The starting design is a 75-residue helical minibinder that rests its third and fourth helices against an ATP cone domain-containing protein from Pseudomonas syringae group genomosp. 7.

Starting design: SEEEEIVELLKELGEKDGDITEEDLERLAKLEGYREFMRKVIRIVREFKKKGISEKEINDFLKAALVIFKIWMLD

Target: FERVQLRELMVIKKTGRKVPFNRDKLVRSFEVALRKRPVERDRIERAVSGIVRRLESSGETEISCEQIGLQVLEAMKSLDDVGFVRYAS

Modelled complex:
């Protein structure tokens, strides 16, 4: 298994500063953003794990906040296909 | 402009819940990455409208998206 570990991943802030990636912050982000939506905790954890997996497999050790935001937005769109869009349910 | 429309909608939504302040929106509007993020948000909203998703659920998505952006782009 040759993936970059999360502890080695740095987030580049808009100022150029680098801070360690925080998985718990990402989970918290979804919890706060989706607090009014009926999205199960397991779905949030899987979405977070998917983002982490994509970041680890990219091979890069630094990622911009913008790229993280875009990843989160894409994951929320997928959650929305089940959580926001209740057509089939 | 399209960007201005979204900003006004988000101000109204943020004022209801207090999660996002007008000061936050002013800071967000100054960030270079904000425009790219909002372009993607607008694209998704248009997809949702085509699917017949209600305006209420679209507004919930917009608010959630902006909360995520605030968390990651401001702090």
């Amino acid at each position: 298994f040759e993936r970059v570990q999360l502890r080695e991943l740095m987030v580049i802030k808009k100022t150029g500063r680098k801070v360690p990636f925080n998985r718990d912050k990402l989970v918290r982000s979804f919890e706060v953003a989706l607090r009014k939506r009926p999205v199960e905790r397991d779905r949030i954890e899987r979405a977070v794990s998917g983002i982490v997996r994509r970041l680890e497999s990219s091979g890069e050790t630094e990622i911009s906040c913008e790229q993280i935001g875009l990843q989160v937005l894409e994951a929320m769109k997928s959650l929305d296909d089940v959580g926001f869009v209740r057509y089939a349910s | 402009s399209e960007e201005e429309e979204i900003v006004e909608l988000l101000k109204e939504l943020g004022e209801k819940d207090g999660d996002i302040t007008e000061e936050d929106l002013e800071r967000l509007a100054k960030l270079e990455g904000y425009r790219e993020f909002m372009r993607k948000v607008i694209r998704i909203v248009r997809e949702f409208k085509k699917k017949g998703i209600s305006e209420k659920e679209i507004n919930d998505f917009l608010k959630a998206a902006l909360v995520i952006f605030k968390i990651w782009m401001l702090d």

Binder helix 3 runs along target L70, L73 and K77, while helix 4 covers a largely hydrophobic surface that includes target L26, A33, V72 and M76. Salt bridges line the edges. All structures and binding outcomes here are computed, not measured. Substitutions are always in the binder, and the residues they contact belong to the target.

Problem: Binder E36 sits near the like-charged target E66, and binder I68 touches S29, A33, V72 and M76. How does E36A+I68K fare?

Solution: It ranks far lower than the start, and no reliable pose emerges. Burying lysine's charge among hydrophobic side chains probably outweighs any relief from repulsion.

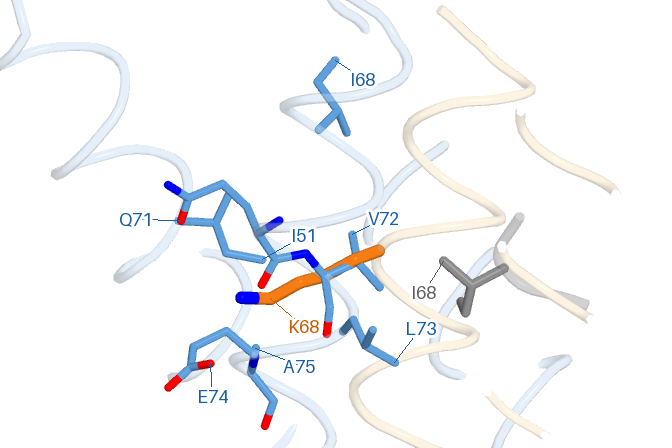
I68K laid onto the earlier pose near target V72 and L73, with the old side chain gray, the new one orange and target residues blue. Here and below, any dashes link polar atoms that lie close in one sampled model; only those that persist from model to model count as bonds in the text.

Problem: Binder G33 grazes target E66, E47 forms a salt bridge with K77, and F61 lies against L73, M76 and F84. What does G33K+E47H+F61S do?

Solution: Predicted affinity falls sharply, and the binder cannot be placed with confidence. Serine likely leaves a hydrophobic patch uncovered, though losing the salt bridge may also matter.

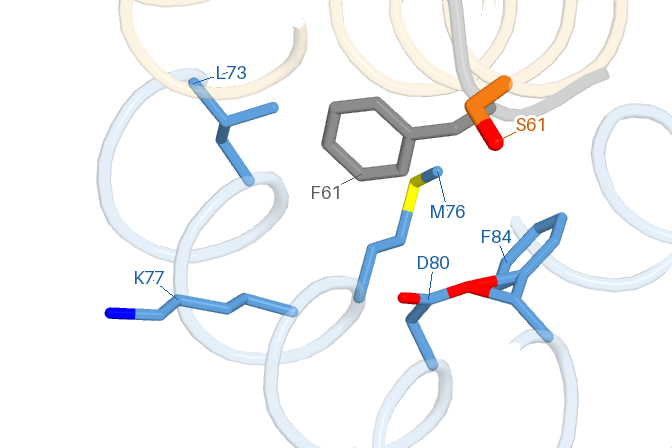
F61S laid onto the earlier pose near target L73, M76 and F84.

Problem: Binder loop residue D19 pairs with target R35. On helix 3, E36 faces E66, and I44 touches L73 and K77. What about D19W+E36P+I44Y?

Solution: This mutant ranks higher and becomes the best design so far. P36 rests against target E66, Y44 keeps isoleucine's partners, and W19 makes no lasting contact. Removing a repulsion may explain the gain, which comes despite lost salt bridges from binder D17 and D19.

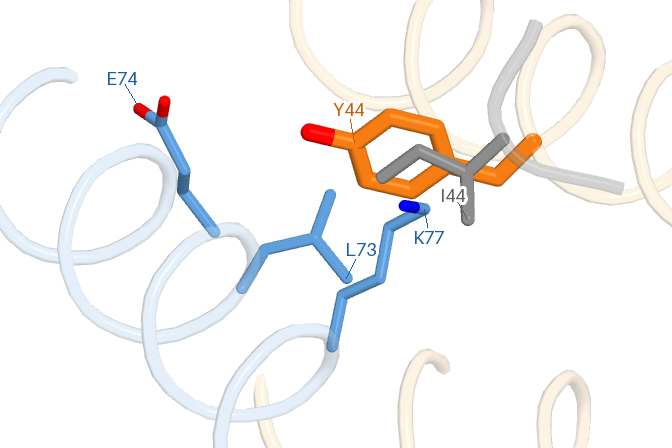
I44Y beside target L73, E74 and K77.

Problem: Binder Y44 touches target L73 and K77, K51 has no regular partner, and terminal D75 brushes K13 and K25. How does Y44F+K51P+D75E compare?

Solution: It is predicted to bind worse. F44 adds target E74 and E75 meets K25, but the pose shifts, and binder F37 and K40 leave L73. Proline may distort helix 3.

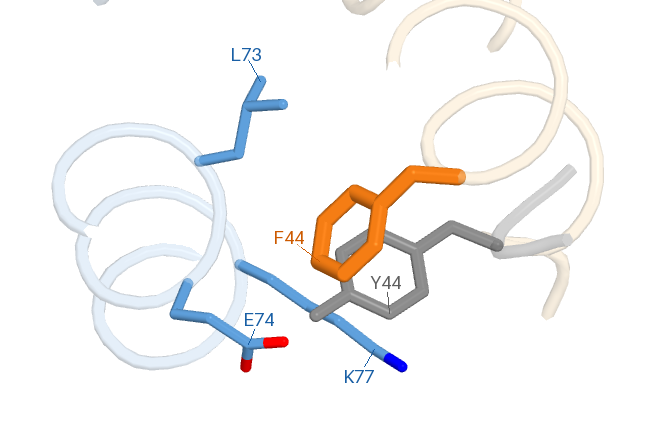
Y44F beside target L73, E74 and K77.

Problem: Binder F37 and K40 both cover target L70 and L73. Binder W72 lies among K25, L26, I68 and G69 and hydrogen-bonds to S29. What follows from F37A+K40R+W72I?

Solution: The combination is computed to be unfavorable. R40 gains a salt bridge with target E74, but A37 hardly reaches the surface, and I72 retains only L26 and I68 of tryptophan's partners. The lost aromatic coverage probably costs more than the bridge returns.

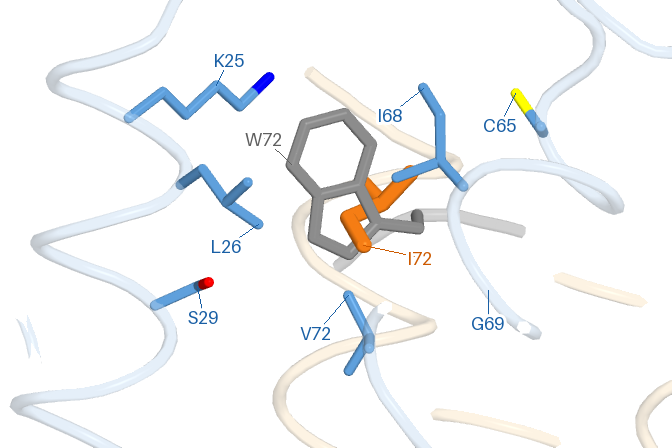
W72I among target K25, L26, S29 and I68.

Problem: Binder F37 and W72 sit as just described, and F48 leans on target K77. Where does F37I+F48Y+W72S rank?

Solution: It ranks lower. I37 touches target E66, G69 and L70 but not L73, while Y48 and S72 make only glancing contacts. Serine seems too small to fill tryptophan's site.

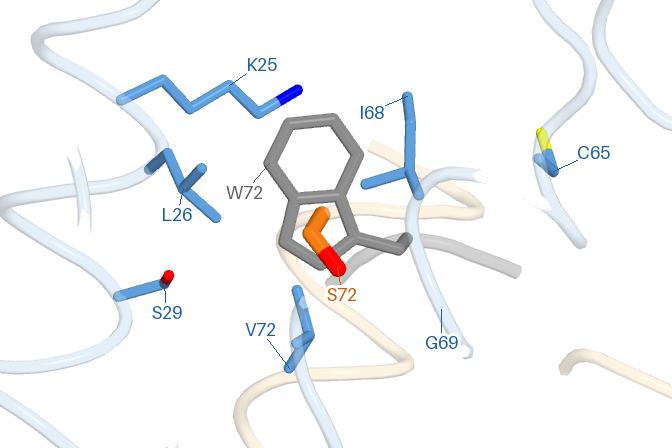
W72S among target L26, S29, I68 and V72.

Problem: With binder F48 against target K77, and D75 loosely beside K13 and K25, what is the effect of F48L+D75F?

Solution: It is predicted to be strongly deleterious. F75 meets target K25, but L48 loses contact, and binder F37 and K40 come off L73. Losing the ring at 48 may loosen helix 3, and an acid may better suit the lysines near 75.

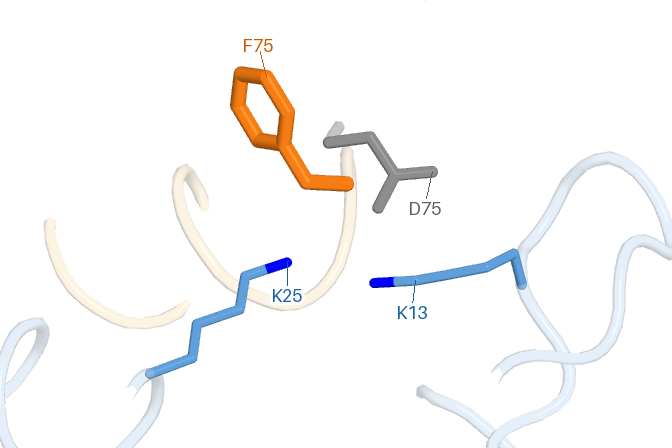
D75F beside target K13 and K25.

Problem: On binder helix 4, F61 touches target L73 and M76, A64 touches A33 and M76, and A65 skims L73 and M76. How does F61H+A64L+A65F do?

Solution: It is predicted to bind far worse. L64 and F65 reach more target residues, but H61 loses L73, as do binder F37 and K40 in a shifted pose. Larger side chains probably wedge the helices out of position.

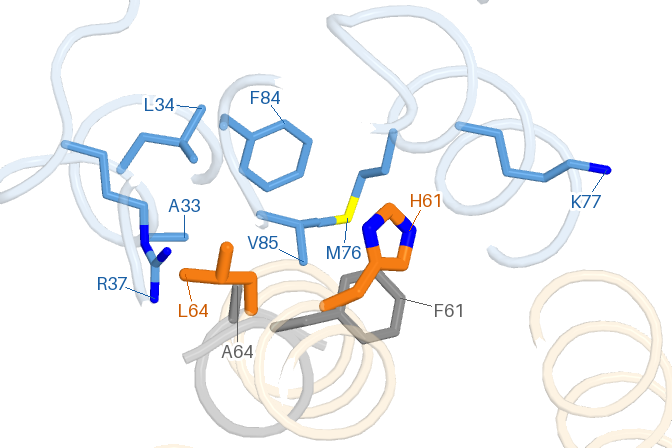
A64L and F61H near target A33, L34, M76 and F84.

Problem: Binder A64 and I68 share target A33 and M76, with I68 also reaching G69 and V72. Binder I71 touches K25 and S29. What happens with A64G+I68V+I71F?

Solution: Predicted affinity rises, and all three substitutions are carried forward. G64 and V68 make less contact, while F71 keeps a backbone hydrogen bond to target K25 and extends over R28 and V32. The ring's broader coverage may help, with its smaller neighbors letting the helix settle, but their effects cannot be separated.

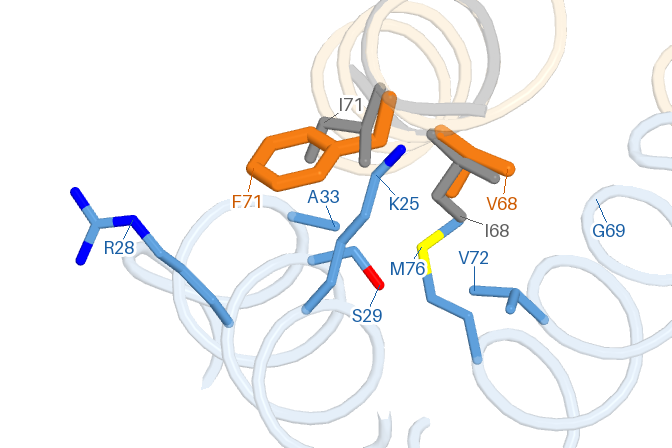
I68V and I71F near target K25, R28, S29 and V72.

Problem: Binder F37 covers target L70 and L73, E47 pairs with K77, and D75 now touches T15. What does F37Y+E47I+D75E bring?

Solution: It ranks lower than the best design so far. Y37 keeps those partners and adds a backbone hydrogen bond to target E66, but I47 contacts nothing consistently and E75 only brushes K13 and K25. The missing salt bridge is a plausible cause.

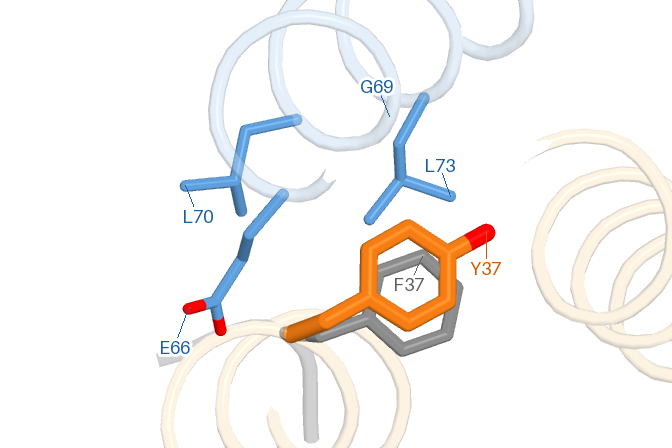
F37Y beside target E66, G69, L70 and L73.

Problem: Binder V41 touches target L73, G64 skims A33 and M76, and W72 occupies the site around L26 and S29. How does V41Y+G64Y+W72I fare?

Solution: Predicted affinity falls steeply. Y64 spreads across target A33, L34, R37, M76 and F84, the pose moves, Y41 scarcely meets L73, and I72 lacks the hydrogen bond to S29. Crowding in the middle likely combines with a gap at the end.

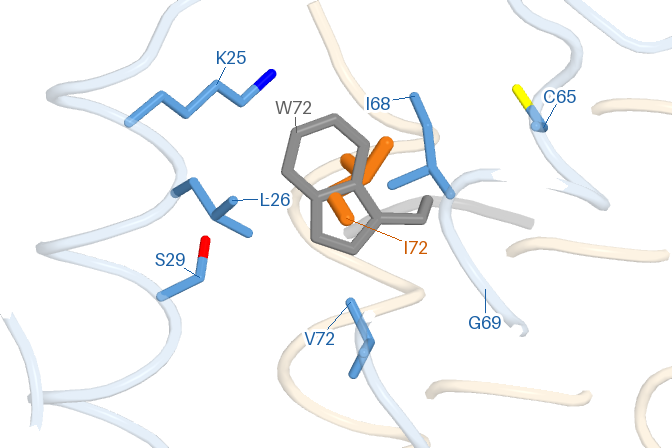
W72I among target L26, S29, I68 and G69.

Problem: Binder P36 grazes target L70, loop residue I53 rests on F84, and A65 lies just within reach of L73 and M76. What about P36Y+I53S+A65L?

Solution: It is computed to be highly unfavorable. Y36 engages target E66 and L70, and L65 meets L73, but S53 leaves F84 and binder E57 loses its salt bridge with R37. Bulk at 65 may again disturb the fit.

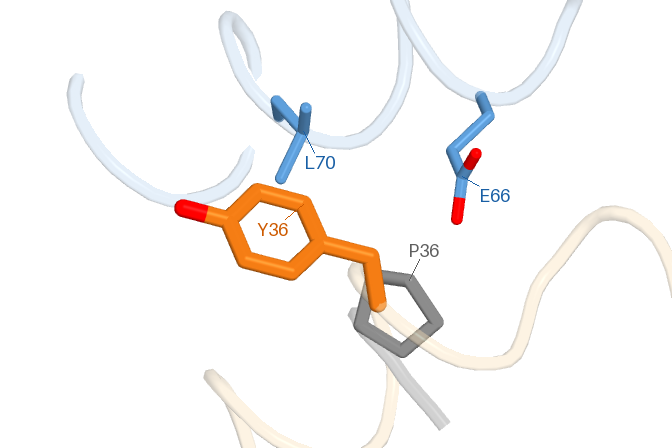
P36Y beside target E66 and L70.

Problem: Binder Y34 hydrogen-bonds to target K14, W72 does so to S29, and D75 touches T15. Where does Y34D+W72L+D75T land?

Solution: It ranks far lower. L72 and T75 make backbone hydrogen bonds to target K13, but leucine nestles against V72 alone, and D34 fails to hold K14 despite its opposite charge. Losing both aromatic side chains is the likely cost.

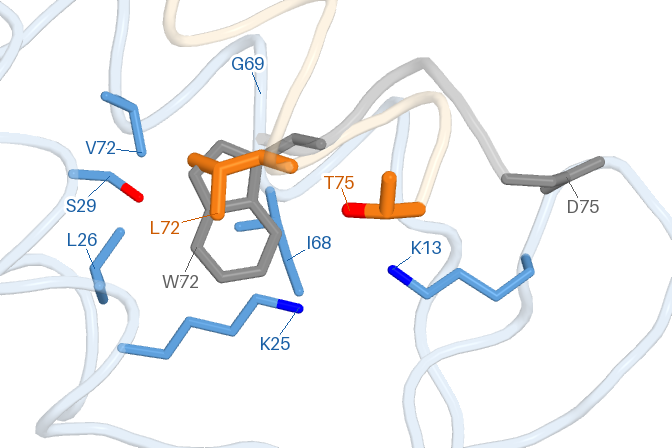
W72L and D75T near target K13, K25, S29 and V72.

Problem: Binder E3 brushes target K14, K40 lies across L70 and L73 and pairs with E74, and Y44 touches L73, E74 and K77. What does E3S+K40E+Y44F do?

Solution: It is predicted to be deleterious. F44 keeps the same partners and S3 has none, while E40 loses target L73 and puts a negative charge beside E74. Turning attraction into repulsion probably contributes.

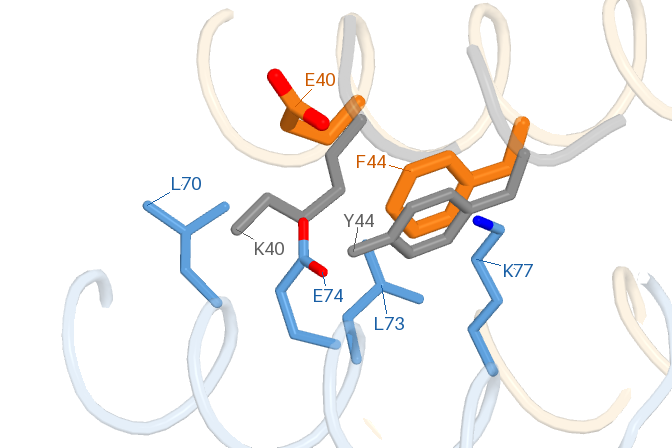
Y44F and K40E beside target L70, L73, E74 and K77.

Problem: Binder F48 leans on target K77, and K63 on helix 4 sits close to target K36. How does F48Y+K63E compare?

Solution: It is predicted to bind better and becomes the best design so far. Y48 stays on target K77, while E63 forms salt bridges with R35 and K36. Matching this basic loop with an acid is the likeliest explanation, though neither substitution is tested alone.

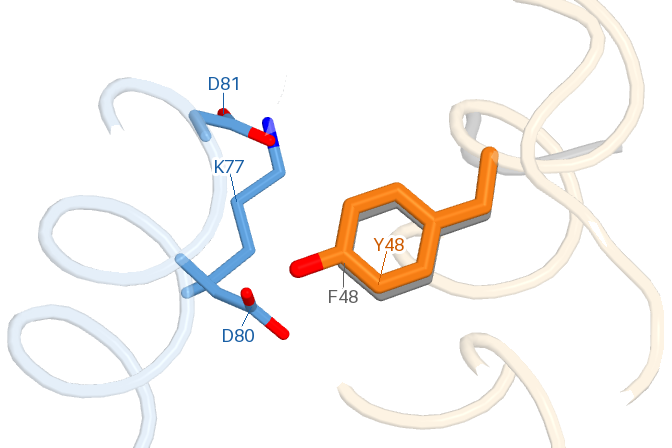
F48Y near target K77, D80 and D81.

Problem: Binder I53 now has no regular partner, and F61 touches target L73 and M76. What results from I53K+F61Y?

Solution: The pair is predicted to be neutral and is not kept. K53 pairs with target D81, but Y61 retains only M76, and binder D75 loses a salt bridge with K13. The gains and losses may cancel.

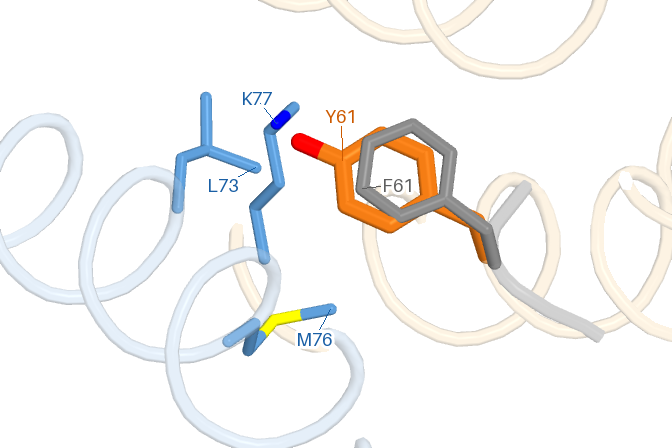
F61Y beside target L73, M76 and K77.

Problem: Binder Y44 touches target L73, E74 and K77, K50 makes no lasting contact, and F61 covers L73 and M76. What about Y44I+K50A+F61Y?

Solution: It ranks about the same, so the best design so far stands. I44 keeps target L73 and K77, while Y61 touches M76 and hydrogen-bonds to the L73 backbone. Both positions appear to tolerate some variety among large, mostly nonpolar side chains.

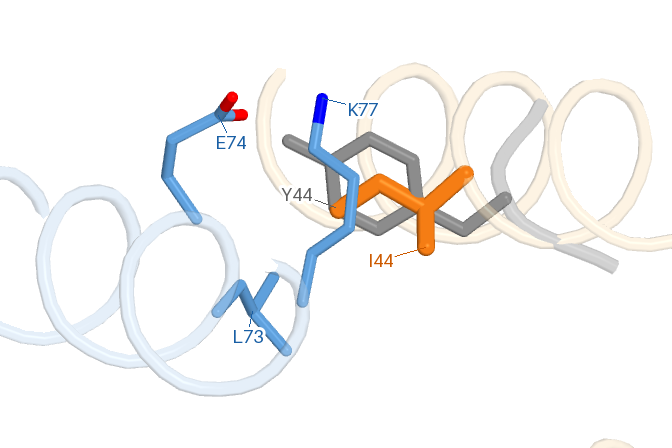
Y44I beside target L73, E74 and K77.

Problem: Binder F37 covers target L70 and L73, E63 pairs with R35 and K36, and A65 skims L73 and M76. How does F37L+E63K+A65K fare?

Solution: It is predicted to bind far worse, with no dependable pose to inspect. K63 presumably restores repulsion with the target's basic loop, while K65 pushes bulk and charge toward a hydrophobic surface.

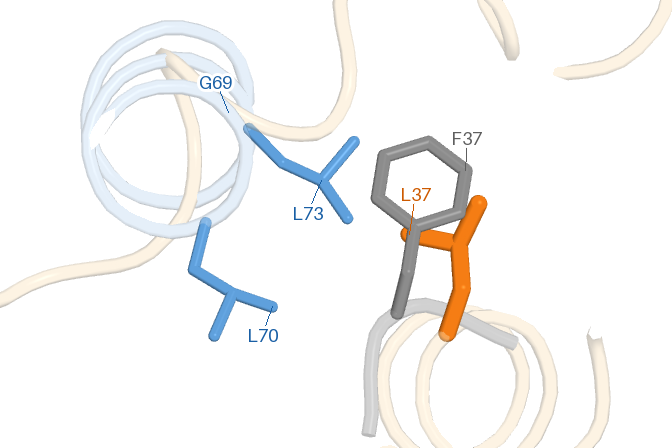
F37L laid onto the earlier pose near target G69, L70 and L73.

The best design overall carries D19W+E36P+I44Y+F48Y+K63E+A64G+I68V+I71F. It ranks far higher than the start, and its interface is confidently predicted.

Final design: SEEEEIVELLKELGEKDGWITEEDLERLAKLEGYRPFMRKVIRYVREYKKKGISEKEINDFLEGALVVFKFWMLD

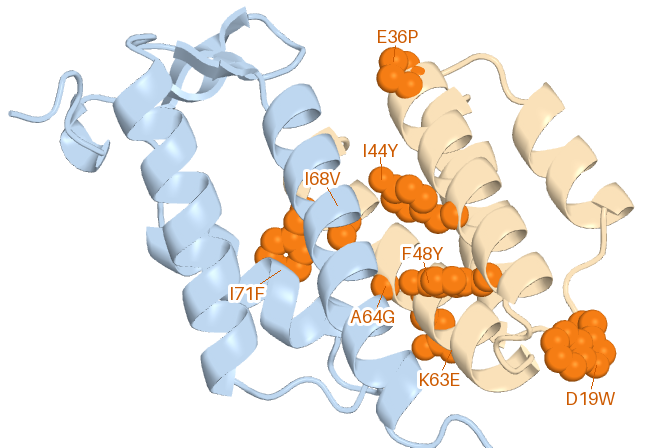
The final complex, with the target pale blue, the binder pale orange and side chains that differ from the start as orange spheres.

Every mutant combines substitutions, so lessons about single positions are inferences. The predictions favor a hydrophobic center framed by aromatic rings: binder F37 over target L70 and L73, phenylalanine or tyrosine at 61 against M76, F71 across R28 and V32, and W72 beside L26, hydrogen-bonded to S29. Between these they favor compact binder residues, namely glycine or alanine at 64, alanine at 65, and valine at 41 and 68. Either tyrosine or isoleucine serves at 44.

At the rim, the predictions favor complementary charges, with binder K40 near target E74, E47 against K77, E63 against R35 and K36, and D75 beside K13 and K25. They disfavor shrinking binder F37, F61 or W72, adding bulk at 64 or 65, placing lysine in the hydrophobic center, and setting like charges face to face. Extra contacts at one position are not expected to improve binding if they lift helix 3 off target L73.